Biochemist: The target is ribonuclease VapC from Acidimicrobiia, with this sequence: MIVDASVGVEIVRKTPLGQRAIQLLDDDLHAPDIFLAEVFHVLKRMTVLKQITSRDAKISAALVGQMPLTFLTVSNYQSQLWDEATKVSSYDAHYVVLAKSLGQPIITLDEKLMRRKDLGVEFVVVR

The starting binder is a nanobody, numbered sequentially along its chain: QVQLQESGGGLVQAGGSLRLSCAASGNTSNINTMGWYRQAPGKEREFVAAIFTIGSPAYADSVKGRFTISRDNAKNTVYLQMNSLKPEDTAVYYCASGSGKYWGQGTQVTVSS

Predicted complex (target, then binder):
Amino acid sequence: MIVDASVGVEIVRKTPLGQRAIQLLDDDLHAPDIFLAEVFHVLKRMTVLKQITSRDAKISAALVGQMPLTFLTVSNYQSQLWDEATKVSSYDAHYVVLAKSLGQPIITLDEKLMRRKDLGVEFVVVR
Amino acid sequence: QVQLQESGGGLVQAGGSLRLSCAASGNTSNINTMGWYRQAPGKEREFVAAIFTIGSPAYADSVKGRFTISRDNAKNTVYLQMNSLKPEDTAVYYCASGSGKYWGQGTQVTVSS
Repeated sequence: MIVDASVGVEIVRKTPLGQRAIQLLDDDLHAPDIFLAEVFHVLKRMTVLKQITSRDAKISAALVGQMPLTFLTVSNYQSQLWDEATKVSSYDAHYVVLAKSLGQPIITLDEKLMRRKDLGVEFVVVR
Repeated sequence: QVQLQESGGGLVQAGGSLRLSCAASGNTSNINTMGWYRQAPGKEREFVAAIFTIGSPAYADSVKGRFTISRDNAKNTVYLQMNSLKPEDTAVYYCASGSGKYWGQGTQVTVSS
């Protein structure tokens, strides 16, 4: 299962969405190489908006780093990555390429992405 | 293969407490989520609680504030602390892994009024 960065953040922050997400996870978790950068971006934005403290963000970041994720570098997939980036955001393209490469679903909060049945990937949506 | 073994069930008065344990053995390196389900006679099995490897929990609404799930990764053991027990909590409690791939045999919890 390919884990979206926002799902990772919800899990470590123990939100209602995070609680629903952990009930959906399988035993084979993956993420693209941009995952941690996206997590840091989400946590930084939350501190700027005063939704969490810097201390809480640091704790959350450390916990996300401890998640049992296997990372795949997409450096050998540049052509496939660009092809997907014509259909979705460049960030989402990393997840789509990884999901196709592994034949595994993406767990996400993004209902718009789930409706993209033209992408040839399966989605697990956390509601 | 993974084997799950529950313990700690029994008979308790309403308002009392019990602590369930679930020990996992075998090839446990790939189990990310462990949890508890329960089934009362004539009812469907229902979710109680789950915990992810990093300690993030989930609870059914009916047990929030009364039950606490915890995990000892070194022992491959998950605990369910059940406080303020009610007769409605009477059931067989099953330990399960992740997506329900592995199940324990169950332990009986009986809460008398």

Structural biologist: All the structures and outcomes here are computed predictions, not measurements.

Biochemist: How do the binder edits N30R and I54L together compare with the starting sequence?

Structural biologist: They probably underperform it by a wide margin. Originally, N30 in CDR1 grazes target D27, while I54 in CDR2 rests against target V12, Q66 and M67. The variant has no reliable modelled pose, and neither edit can be blamed individually.

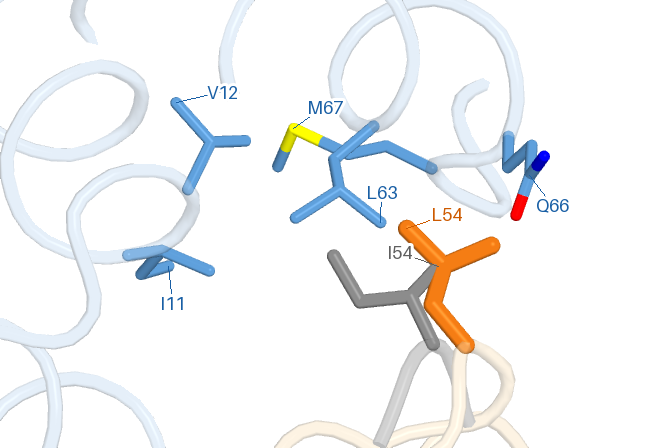
I54L is shown near target I11, V12, L63, Q66 and M67, with the old side chain gray, the new one orange and target residues blue. Dashes in these pictures mark polar contacts in a single prediction; a bond that most other predictions lack is treated as absent in the text.

Biochemist: Could A50T in CDR2 boost binding?

Structural biologist: No, predicted binding drops sharply. A50 just brushes target I22, and with threonine the binding position becomes uncertain. There may be little room for a branched side chain.

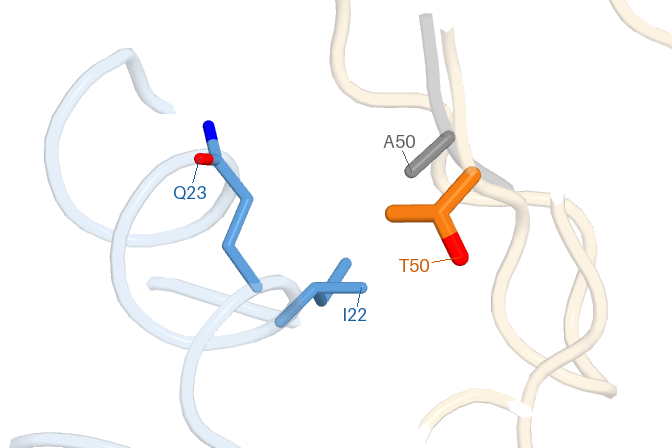
A50T is shown with target I22 and Q23.

Biochemist: Does G55Q, also in CDR2, make it bind better?

Structural biologist: Yes, predicted binding goes up, and this becomes the parent sequence. Glycine and glutamine both merely skim target K14, so the contacts don't explain the gain.

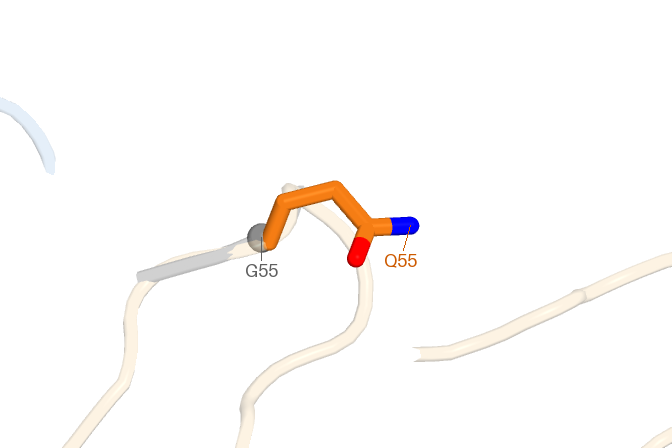
G55Q is shown, with no target residue close enough to draw.

Biochemist: How does A58S fare against that parent sequence?

Structural biologist: It fares worse in the prediction, so alanine stays. This CDR2 residue lies against target Q19 and I22. Serine keeps both contacts and adds hydrogen bonds to the Q19 backbone and to Q23. Perhaps those bonds don't repay the cost of stripping water from the hydroxyl.

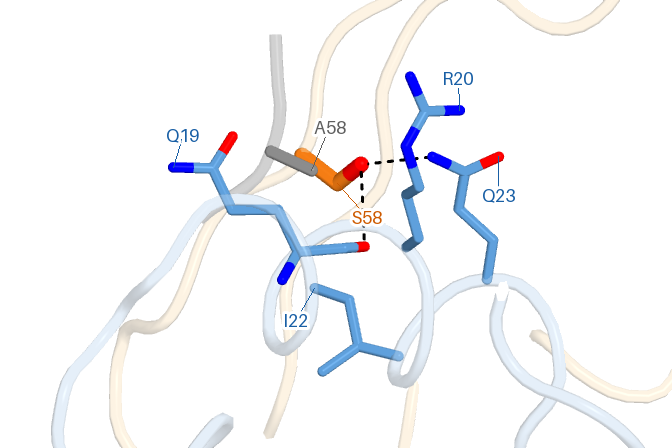
A58S is shown with target Q19, R20, I22 and Q23.

Biochemist: Would a T53W variant lose grip on the target?

Structural biologist: Yes, its predicted grip loosens greatly. T53 in CDR2 lightly touches target P68, and tryptophan leaves no dependable pose. The large indole ring may not fit.

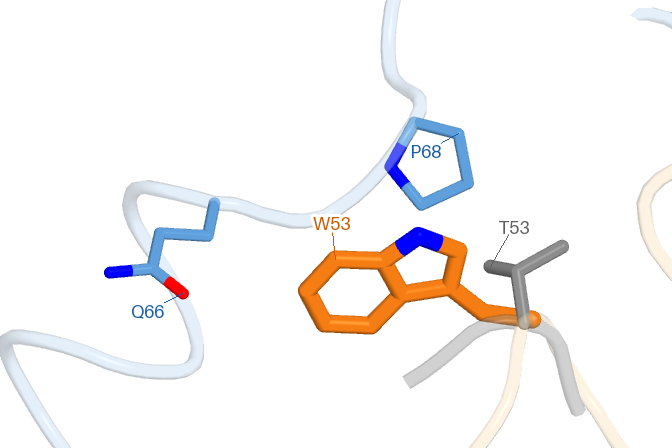
T53W is shown with target Q66 and P68.

Biochemist: What happens to affinity with T33V in CDR1?

Structural biologist: Predicted affinity holds steady, so threonine stays. Its hydrogen bond to the backbone of target I22 gives way to valine packing against I22 and L25. Binder Y59 gains a backbone hydrogen bond to target Q19, while binder A58 loses contact with I22. These exchanges seem to cancel.

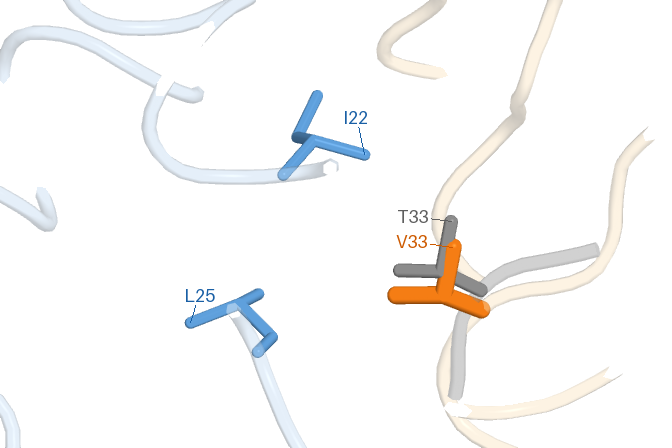
T33V is shown with target I22 and L25.

Biochemist: How does S56V in CDR2 compare with the parent sequence?

Structural biologist: It probably outperforms it, and is carried forward. Serine hydrogen-bonds to the backbone of target I11, whereas valine nestles against I11 and K14. Nonpolar contact may suit this spot, since lysine has a long hydrocarbon stem. In the binder, T33 also gains packing on target I22 and Y59 bonds to Q19, although I54 loses target V12.

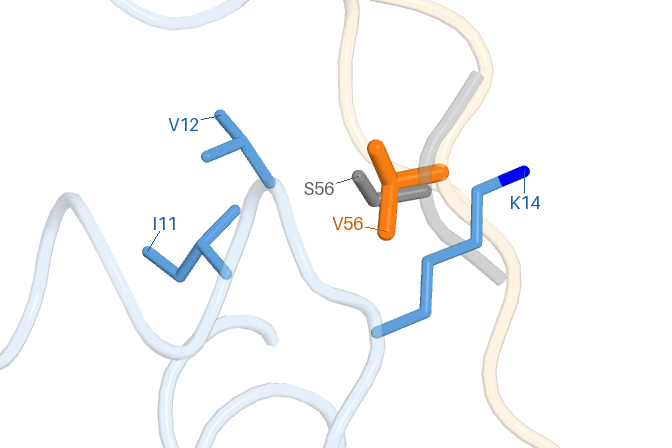
S56V is shown with target I11, V12 and K14.

Biochemist: Could A50W strengthen binding?

Structural biologist: No, it likely weakens it greatly. Alanine grazes target I22 and Q23. Tryptophan presses against Q23, and binder N32 gains a bond to the target D27 backbone. But binder T33 loses its bond and packing with I22, and Y59 its bond to Q19. Together with A50T, this suggests that position 50 needs to stay small.

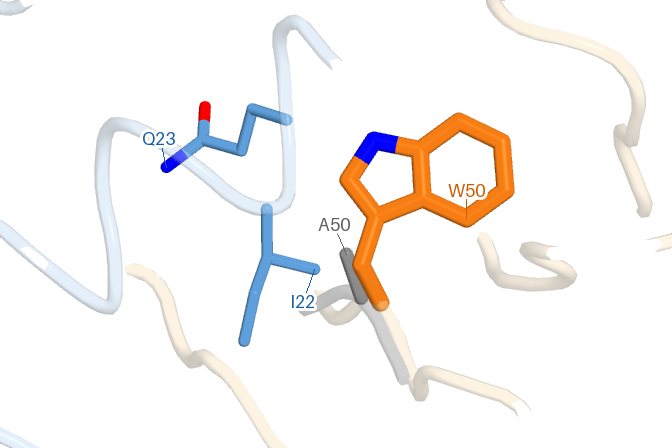
A50W is shown with target I22 and Q23.

Biochemist: Does T33I improve binding?

Structural biologist: No, it is predicted to bind far worse. Threonine's hydrogen bond and packing with target I22 disappear; isoleucine instead meets L25 and bonds through its backbone to D27. Binder N32, G98 and S99 gain bonds along that target loop, but N32 loses its bond to D26. Since valine is tolerated, the extra bulk is a likelier cause than the missing hydroxyl.

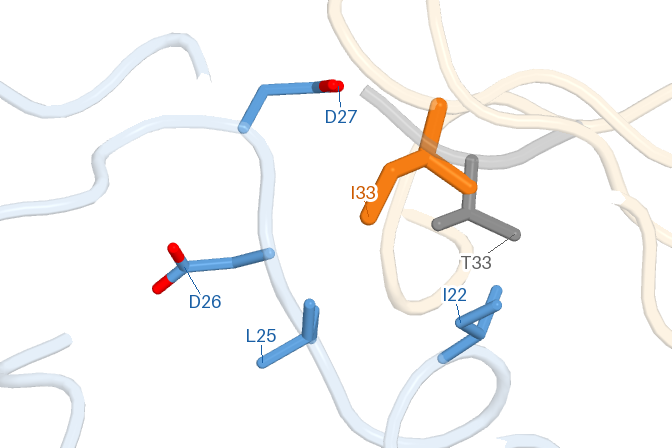
T33I is shown with target I22, L25, D26 and D27.

Biochemist: How does the T53Q variant fare?

Structural biologist: About equally in the prediction, so it isn't kept. Glutamine makes fuller contact with target P68 than threonine does, while binder Y59 loses its bond to target Q19. The site apparently accommodates a flexible chain more easily than tryptophan's rigid ring.

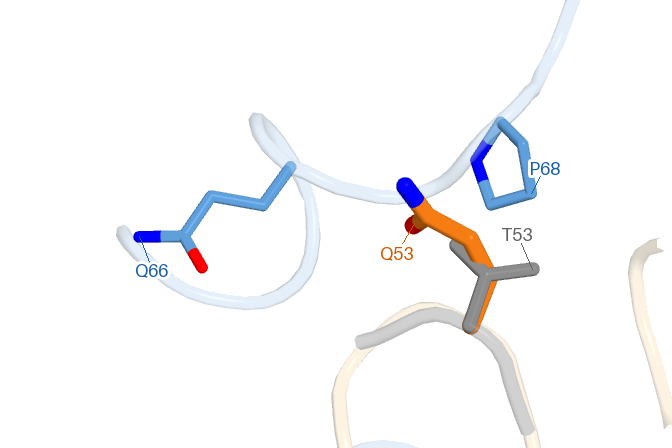
T53Q is shown with target Q66 and P68.

Biochemist: Would P57W in CDR2 loosen the grip?

Structural biologist: Yes, the modelled grip loosens greatly. Proline only skims target Q19 and I22, and tryptophan adds just a glancing touch on K14. Despite new contacts elsewhere, binder N32 loses its bond to target D26, and T33 loses its hold on I22. Proline may help by shaping the loop.

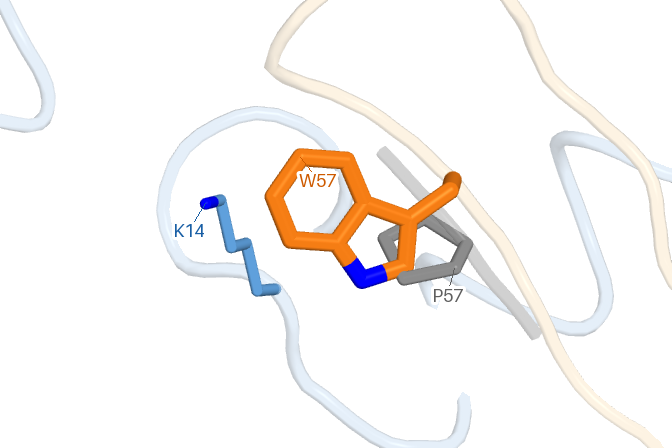
P57W is shown with target K14.

Biochemist: What happens to affinity with N32T in CDR1?

Structural biologist: Computed affinity holds steady, and asparagine stays. Threonine preserves the bond to the target D26 backbone, as well as the bond and packing with D27. It adds another bond to D27 and contact with L29, while binder Y59 loses its bond to target Q19. Either small polar residue seems to suit this acidic loop.

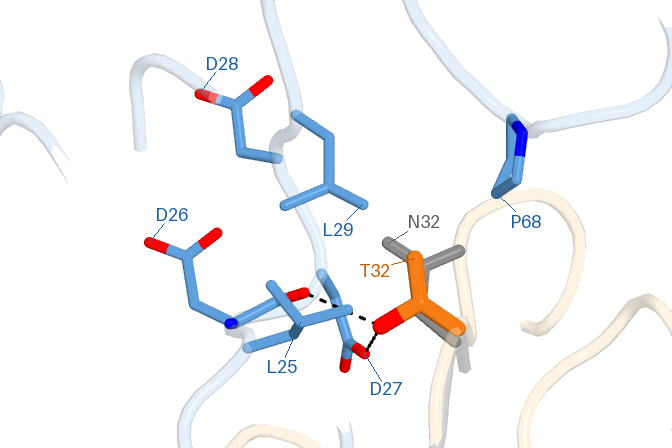
N32T is shown with target L25, D26, D27, D28, L29 and P68.

Biochemist: How does G98F in CDR3 compare with the parent sequence?

Structural biologist: It probably outperforms it, and joins G55Q and S56V in the parent sequence. Glycine hardly reaches target Q23 and L25, whereas phenylalanine lies against Q23, plausibly covering exposed helix surface. Binder S99 also gains a hydrogen bond to target D27, although Y59 loses its bond to Q19.

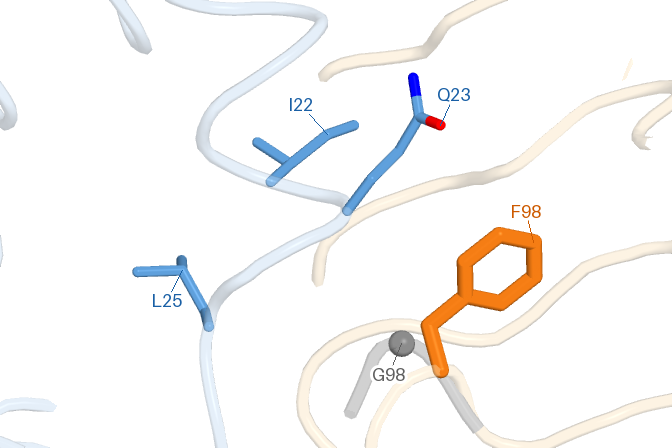
G98F is shown with target I22, Q23 and L25.

Biochemist: Could N30R alone boost binding?

Structural biologist: No, binding likely stays level, so it isn't adopted. Like asparagine, arginine only brushes target D27, with no salt bridge evident. This points toward I54L as the trouble in the earlier pair, though the parent sequence has changed since.

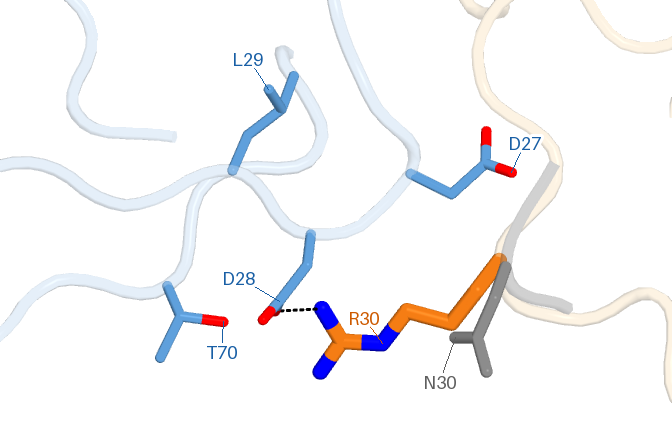
N30R is shown with target D27, D28, L29 and T70.

Biochemist: Does I54Y make it bind better?

Structural biologist: No, predicted binding is far worse. Isoleucine sits against target L63, Q66 and M67, while tyrosine yields no trustworthy pose. Given the variant containing I54L, this largely nonpolar patch may favor isoleucine's particular shape.

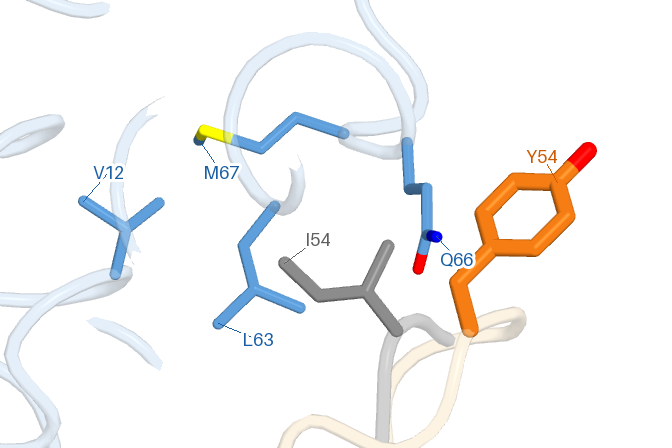
I54Y is shown with target V12, L63, Q66 and M67.

Biochemist: How does a variant with both T53V and S99P fare?

Structural biologist: It fares better in the prediction, and both edits are kept. Valine turns a light touch on target P68 into nonpolar packing. In CDR3, proline trades serine's hydrogen bond to target D27 for contact with D26, and may stiffen the loop. Binder N32 stops packing against target D27, and V56 against I11. Neither edit appears alone, so the credit can't be divided.

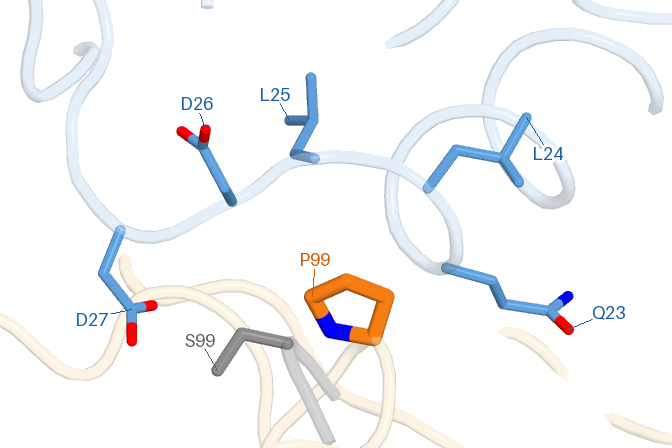
S99P is shown with target Q23, L24, L25, D26 and D27.

Biochemist: Which design is best overall?

Structural biologist: That last variant, carrying T53V, G55Q, S56V, G98F and S99P. It is predicted to bind far better than the starting nanobody, with a confidently modelled interface.

Its sequence is: QVQLQESGGGLVQAGGSLRLSCAASGNTSNINTMGWYRQAPGKEREFVAAIFVIQVPAYADSVKGRFTISRDNAKNTVYLQMNSLKPEDTAVYYCASFPGKYWGQGTQVTVSS

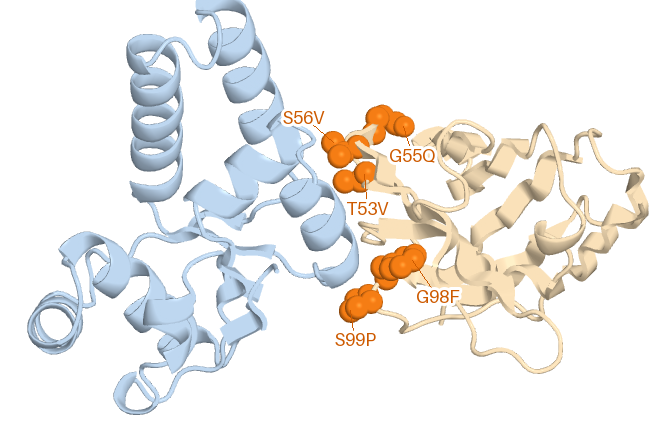
The final complex is shown with the target pale blue, the binder pale orange and side chains that differ from the start as orange spheres.

Biochemist: What does this target want from a binder?

Structural biologist: The predictions favor a nonpolar CDR2 surface centered on binder F52, which is never varied and contacts target I11, I22, L25, L29, M67 and P68. Around it, they favor compact binder side chains: V53 on target P68, I54 on Q66 and M67, V56 on K14, and A58 on Q19 and I22. Glutamine is preferred to glycine at binder position 55, for unclear reasons.

In CDR1, small residues suit: N32 or threonine bonding to target D26 and D27, and T33 or valine against target I22. The aromatic rings of framework F47 and CDR3 F98 cover target Q23, while binder P99 meets target D26.

The predictions argue against enlarging binder A50, and against isoleucine at 33, tryptophan at 53 or 57, tyrosine and possibly leucine at 54, and serine at 58. Overall, they favor a close fit over extra hydrogen bonds.